The starting design was a 67-residue minibinder set against an ASCH domain-containing protein from Lactobacillales.

Target sequence: MEENLQLFWHQFKVARPEYKSVTVGSAWSFGDSKEMADQLAKLVLSGEKTATASAKVEYEVNNEPLPEVEANRVDIVLDGSNQPVAIIRNTHVYLIPFNEVTASHAYKEGEGDKSLDYWRKEHREFWMRSFKEQAIFGVDIDTMDVVCEEFEVLWAK

Starting binder: DELEAEVAVPPDSDSYQVRGRYGDRTRFVRVDVPRDAPLGVVRAKVYIIRGGRSIPVENQEVTLVRQ

Here is the predicted structure of the unmutated complex.
């Protein structure tokens, strides 16, 4: 673990000793670009973003388990420069077809005007690009299963 | 593990998504390079892209080519 992550983790444990039994799952940034990572991290820090979404097919093609709610496992959110900015923990995880994602979920993602229309447009464009780059073919985005995760910020520096 | 990938760079970007061999399989990765990086072999920050997330791995050599 890099020195900046070790320092951030230590600061968290000192600031929040009630979480002494919590372990780090992984450290990552939102999206697939530097700019998305910075933008979405700011939304988490402002409290506007408390949810995220991913495509179930990505877990399937990589033979990886779906995200879960695990009370003693947290993740570290990184910004676009790989600096840790927040400790988060999933509170709710569910599957839903893309075309059935709710306005409530879109609001919790906190992007743009927080509308479902904005969420659908941005996420359709994102997955169209991402699936092409990953050579994931034959997926109808409008009917695919989306993994929706709701999370809380336990700590931010 | 070692990444085997070529990145075709347009002049207006410092972050690219490519498929490359990493470990025992081909993976989708993000590669961050400076906009003014020279063509050829460079050391870059590499991320595994999974579930709409970028998970950093150690810096890797990648080959930058002009599209």
């Amino acid at each position: 673990m890099e020195e900046n992550l070790q320092l951030f983790w230590h600061q968290f444990k000192v600031a929040r000793p009630e979480y002494k039994s919590v372990t780090v799952g992984s450290a990552w940034s939102f999206g697939d670009s530097k700019e998305m990572a910075d933008q979405l991290a700011k939304l988490v820090l402002s409290g506007e973003k408390t949810a995220t979404a991913s495509a179930k097919v990505e877990y399937e093609v990589n033979n990886e388990p779906l995200p879960e709610v695990e009370a003693n496992r947290v993740d570290i959110v990184l910004d676009g420069s790989n600096q840790p900015v927040a400790i988060i923990r999933n509170t709710h995880v569910y599957l839903i077809p893309f075309n059935e994602v709710t306005a409530s979920h879109a609001y919790k993602e906190g992007e743009g005007d927080k509308s479902l229309d904005y969420w659908r447009k941005e996420h359709r464009e994102f997955w169209m690009r991402s699936f092409k780059e990953q050579a994931i073919f034959g997926v109808d985005i409008d009917t695919m299963d989306v993994v929706c995760e709701e999370f809380e910020v336990l700590w931010a520096k | 593990d070692e990444l085997e990938a070529e990145v075709a760079v347009p002049p207006d970007s410092d972050s690219y998504q490519v498929r490359g061999r990493y470990g025992d399989r081909t993976r989708f990765v993000r590669v961050d390079v400076p906009r003014d990086a020279p063509l050829g072999v460079v050391r870059a920050k590499v991320y595994i892209i999974r579930g709409g997330r970028s998970i950093p791995v150690e810096n890797q050599e990648v080959t930058l080519v002009r599209q």

All structures and binding effects described here were computed, and none was tested by experiment.

The binder's sixth strand lay along the target, with binder Ser54 pairing backbone to backbone with target Ser29 and Gly31. Nearby, binder Arg50 and Arg53 formed salt bridges with target Glu64 and Glu149, respectively. Binder Gln17, Arg30 and Ile49 gathered around the target's Asp32–Lys34 loop, while binder Arg19 and Phe28 met the target helix bearing Glu133. Each variant was compared with the baseline, the best design up to that point.

## Variant 1: the sixth strand

Arg53→Leu/Pro56→Ala was predicted to weaken binding. Arg53 had rested on target Trp28 while pairing with Glu149, and Pro56 had covered target Leu78. No reliable pose emerged, so lost charge and reduced packing were only plausible causes.

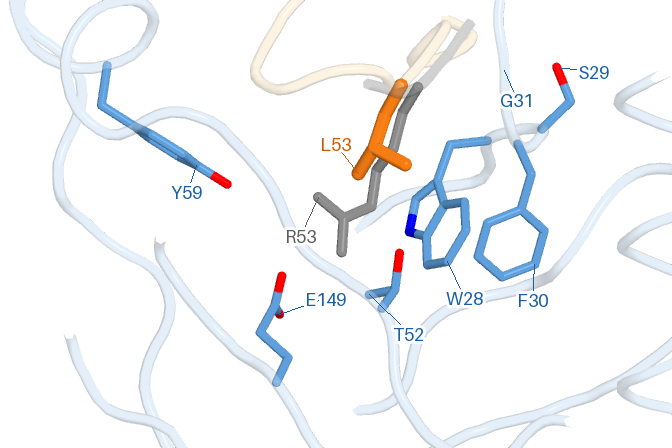
Arg53→Leu near target Trp28 and Glu149, with the old side chain gray, the new one orange and target residues blue. In every panel, a dashed line is a polar contact in that particular model; the text follows the consensus of the predictions, so the two can differ.

## Variant 2: positions 30, 52 and 55

The predicted effect of Arg30→Leu/Gly52→Ser/Ile55→Val was negative. Ser52 added hydrogen bonds to target Glu58 and Trp127, and position 55 stayed peripheral. Leu30, however, exchanged target Ser33 and Lys34 for Asp32, and binder Gln17 lost its hydrogen bond to that loop, perhaps outweighing the gains.

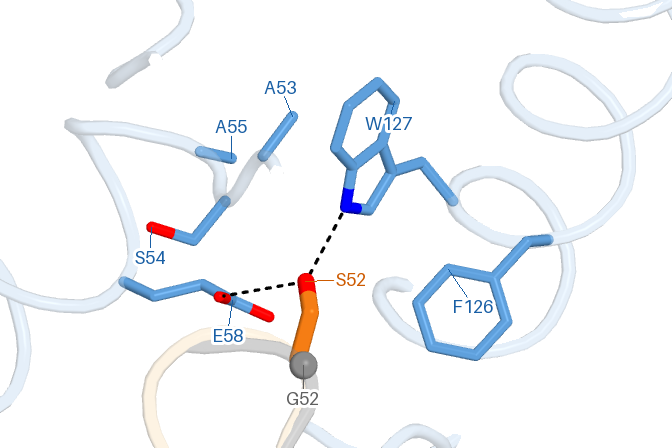
Gly52→Ser near target Glu58, Phe126 and Trp127.

## Variant 3: positions 19 and 56

Arg19→Tyr/Pro56→Gln was predicted to impair binding. Gln56 still met target Leu78 and gained a backbone hydrogen bond with Ala27. Tyr19 lay against target Ala135 instead of Glu133, so removing a positive charge near that glutamate may have been costly.

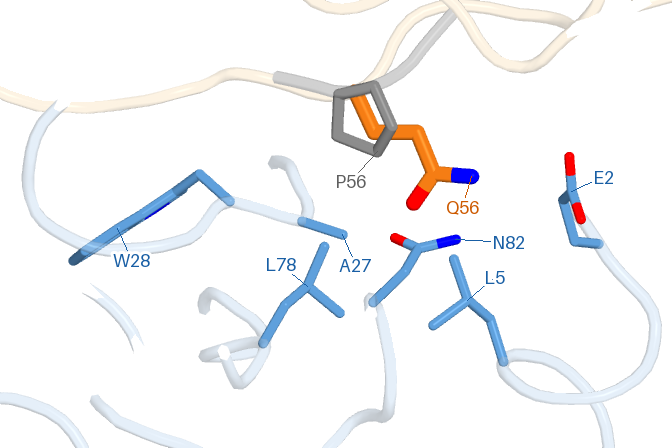
Pro56→Gln beside target Ala27 and Leu78.

## Variant 4: positions 47, 51 and 53

Tyr47→Thr/Gly51→His/Arg53→Ala was predicted to diminish binding sharply. The original residues had engaged target Asn82, Glu58, Trp28 and Glu149. The variant could not be placed with confidence, and no single edit could be blamed.

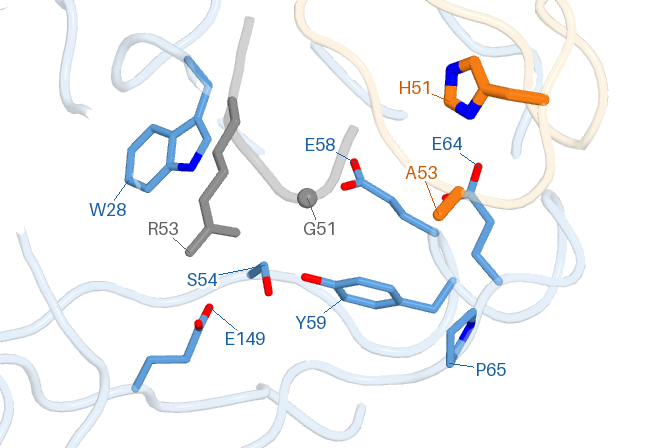
Gly51→His/Arg53→Ala laid onto the earlier pose, near target Trp28, Glu58 and Glu149.

## Variant 5: aspartate at 54

Ser54→Asp was predicted to be deleterious. Besides pairing through its backbone, the serine had hydrogen-bonded to the backbone of target Gly31. The new pose was uncertain, but aspartate cannot replace a hydroxyl as a donor and may have been repelled by target Asp32.

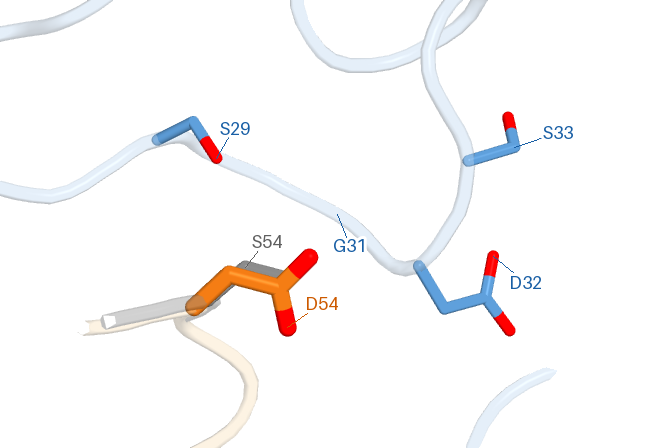
Ser54→Asp beside target Ser29, Gly31 and Asp32.

## Variant 6: positions 15, 28 and 47

Ser15→Thr/Phe28→Asn/Tyr47→Glu was predicted to be neutral and was not retained. Aromatic packing against target Glu133, Gln134 and Asn82 faded, and Thr15 made no lasting contact. New interactions may have compensated, including a salt bridge from binder Asp32 to target Lys34.

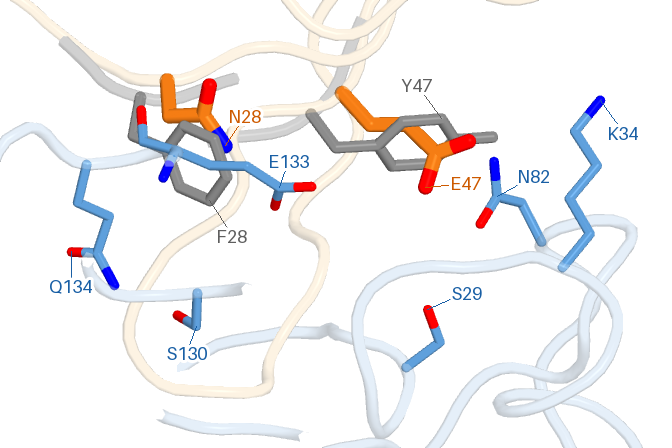
Phe28→Asn/Tyr47→Glu with target Asn82, Glu133 and Gln134.

## Variant 7: positions 17, 28 and 49

For Gln17→Trp/Phe28→Lys/Ile49→Lys, the predicted effect was negative. Lys28 gained a salt bridge with target Glu133, but Trp17 lacked the glutamine's hydrogen bond to target Asp32, and binder Ser54 lost its backbone pairing with target Gly31. Those bonds may have mattered more than the added charge pair.

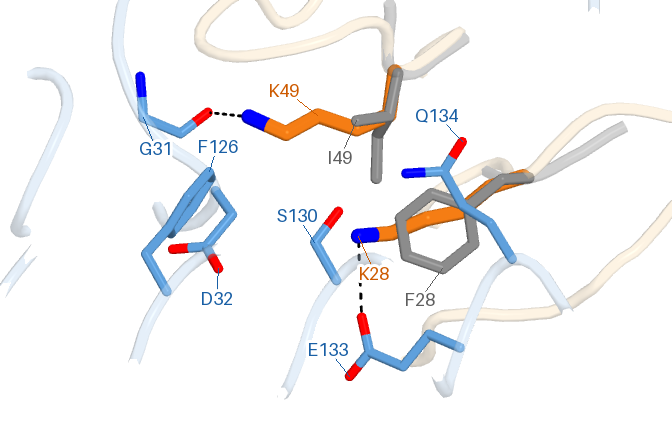
Phe28→Lys/Ile49→Lys with target Asp32, Glu133 and Gln134.

## Variant 8: aspartate at 49

Ile49→Asp was predicted to weaken binding. Isoleucine had lain against target Asp32, so the edit probably brought like charges together, although there was no dependable pose to confirm this.

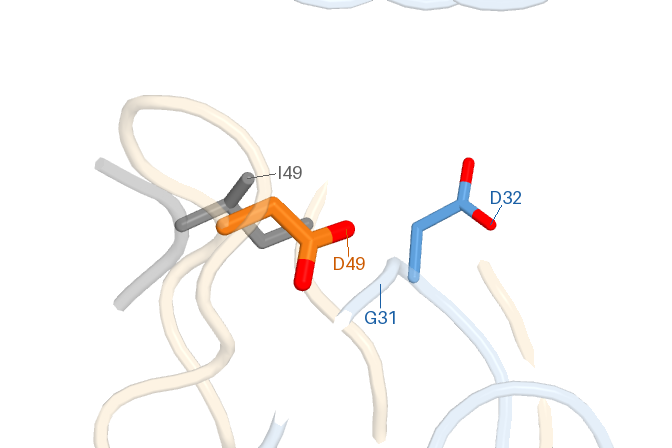
Ile49→Asp beside target Gly31 and Asp32.

## Variant 9: tyrosine at 17

Gln17→Tyr was predicted to strengthen binding and entered the baseline. Tyrosine preserved the hydrogen bond to the backbone of target Asp32 and extended its packing to Glu133. Binder Arg30 also gained a bond to that backbone. A ring tipped with a hydroxyl apparently suited the space between loop and helix.

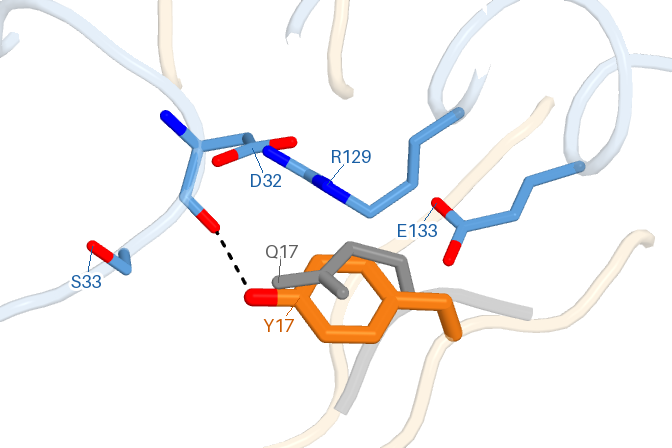
Gln17→Tyr with target Asp32 and Glu133.

## Variant 10: arginines at 28 and 51

Phe28→Arg/Gly51→Arg was predicted to impair binding severely. The binder adopted a different pose, in which position 28 left target Glu133 and Gln134 for Asp32, and position 51 left target Glu58 for Glu111, His123 and Phe126. A new salt bridge to Glu111 seemingly could not repay the rearrangement.

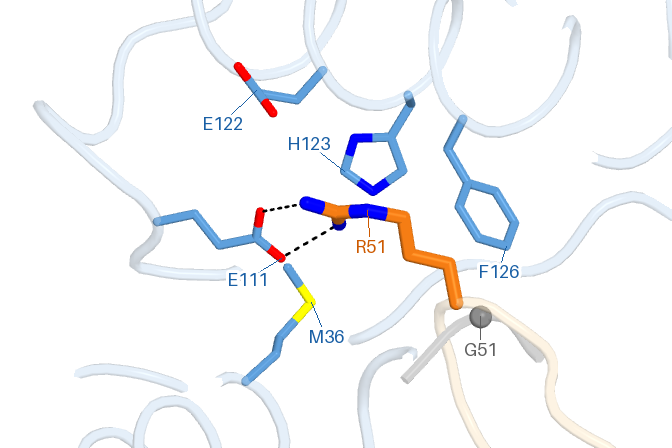
Gly51→Arg near target Glu111, His123 and Phe126, with the old binder laid onto the new pose.

## Variant 11: leucine at 30

Arg30→Leu alone was predicted to be strongly deleterious. Arginine had touched target Ser33 and bonded to the Asp32 backbone, whereas leucine only grazed Asp32. This polar, acidic spot appeared to favor a long, positively charged side chain.

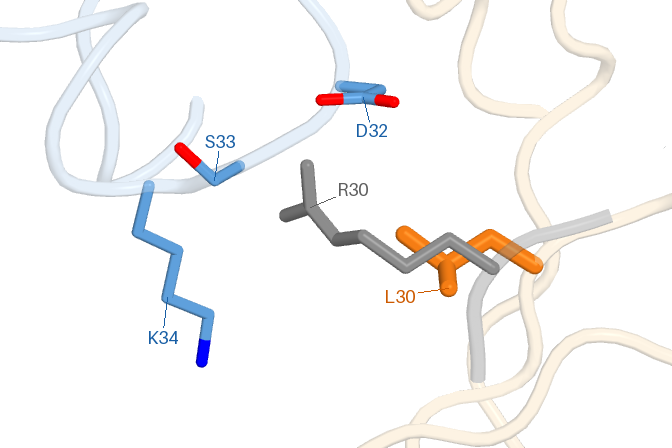
Arg30→Leu beside target Asp32, Ser33 and Lys34.

## Variant 12: positions 43, 45 and 53

Arg43→Pro/Lys45→Arg/Arg53→Asn was predicted to leave binding about the same, and the baseline stood. Asn53 gave up the salt bridge to target Glu149 but kept Trp28, added Phe30 and bonded to the Gly31 backbone, possibly an even trade. The other edited residues had little or no target contact.

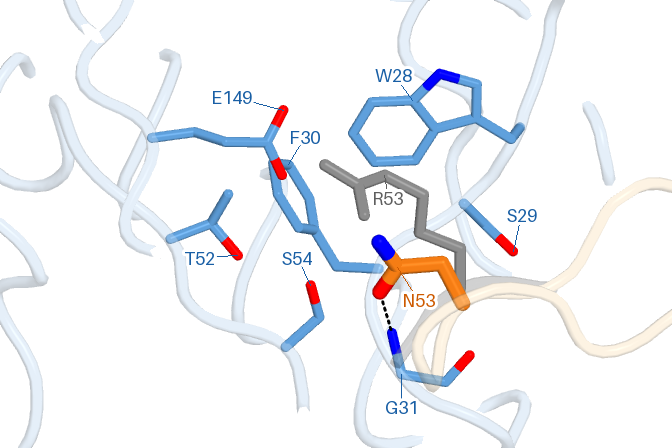
Arg53→Asn among target Trp28, Phe30, Gly31 and Glu149.

## Variant 13: positions 25, 30 and 53

Arg25→Glu/Arg30→Tyr/Arg53→Ile was predicted to diminish binding greatly. The arginines had bonded to the target backbone at Asn62 and Asp32 and paired with Glu149. No convincing pose remained, plausibly because so much positive charge was withdrawn from an acidic surface.

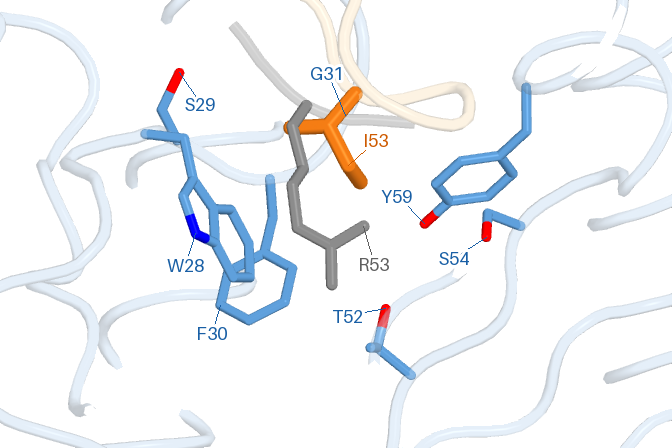
Arg53→Ile near target Trp28, Phe30 and Tyr59.

## Variant 14: positions 17 and 53

The predicted effect of Tyr17→Lys/Arg53→Trp was strongly negative. The edits removed the ring spanning target Asp32 and Glu133 and the charge facing Glu149. Tryptophan may also have crowded its site, but the binder's placement was too uncertain to tell.

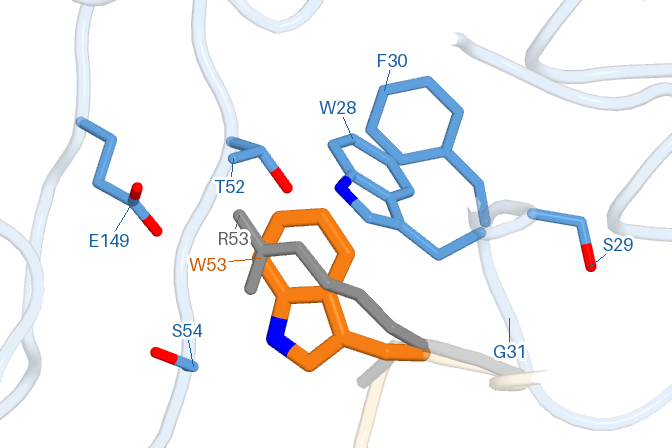
Arg53→Trp near target Trp28, Phe30 and Glu149.

## Variant 15: positions 43 and 50

Arg43→Pro/Arg50→Ser was predicted to boost binding, and both edits were carried forward. Ser50 replaced the salt bridge to target Glu64 with hydrogen bonds to Asn62 and Glu64, while binder Arg27 settled against target Asn62. A smaller polar residue may have fitted this loop better, although an indirect contribution from Pro43, which made no stable contact, could not be excluded.

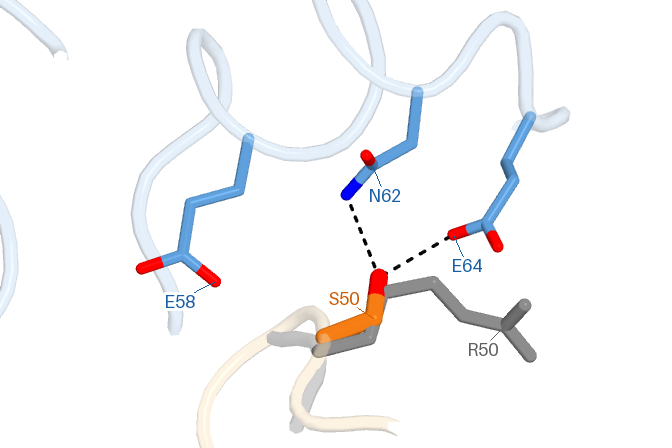
Arg50→Ser beside target Glu58, Asn62 and Glu64.

## Variant 16: positions 50, 56 and 58

Ser50→Lys/Pro56→Phe/Glu58→Gln was predicted to weaken binding markedly. Neutralizing binder Glu58 might have eased repulsion from target Glu2, but larger residues replaced the serine bonded to target Asn62 and Glu64 and the proline against target Met1 and Leu78. Without a trustworthy pose, crowding remained a conjecture.

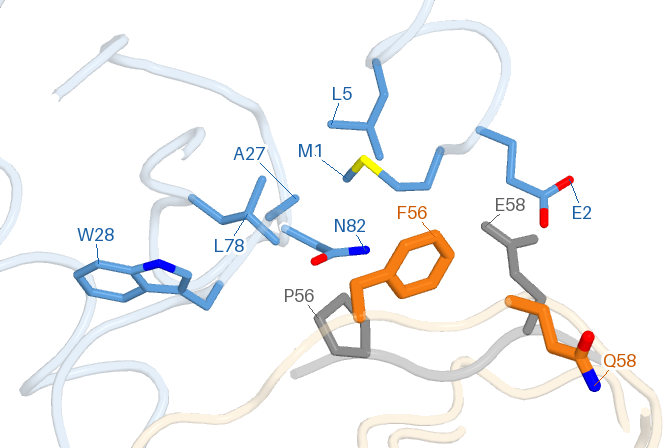
Pro56→Phe/Glu58→Gln near target Met1, Glu2 and Leu78.

## Variant 17: positions 10, 45 and 53

Pro10→Asp/Lys45→Arg/Arg53→Asn was predicted to improve binding and became the baseline. Asn53 again traded target Glu149 for Phe30 and the Gly31 backbone. Binder Arg19 gained hydrogen bonds to target Asn62 and Gln134, while binder Ser50 lost its bond to Asn62. Neither Asp10 nor Arg45 steadily touched the target. Because the edits at 45 and 53 had appeared in neutral variant 12, the gain may have depended on binder Asp10 or Ser50.

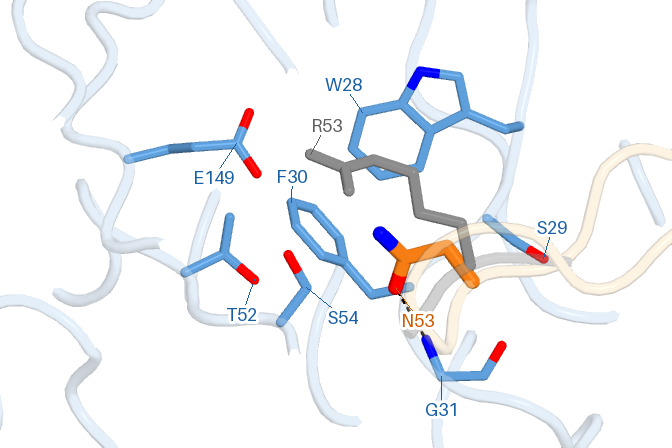
Arg53→Asn with target Trp28, Phe30 and Gly31.

## The resulting interface

Variant 17 was the best design overall, with predicted binding far better than at the start. It carried Pro10→Asp/Gln17→Tyr/Arg43→Pro/Lys45→Arg/Arg50→Ser/Arg53→Asn.

Final binder: DELEAEVAVDPDSDSYYVRGRYGDRTRFVRVDVPRDAPLGVVPARVYIISGGNSIPVENQEVTLVRQ

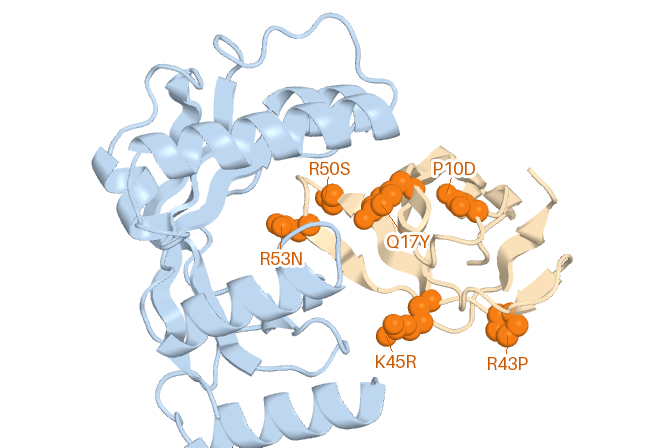
The final complex, with the target pale blue, the binder pale orange and side chains that differ from the start as orange spheres.

The predictions favored a binder that gripped the target from Trp28 to Ser33, largely through hydrogen bonds to its backbone. Single edits supported a hydrogen-bonding aromatic residue at binder position 17, arginine at 30, a nonpolar residue over an acid at 49, and serine over an acid at 54. Combined edits suggested, less firmly, compact polar residues at 50 and 53, glycine at 51 and proline at 56. The binder's rings at 28 and 47 appeared replaceable in one combination.

The predictions disfavored acidic side chains beside target Asp32, as well as combinations that put nonpolar residues at binder position 53 or bulky ones at 51. Added salt bridges did not rescue variants that loosened the hold on the target's central loop.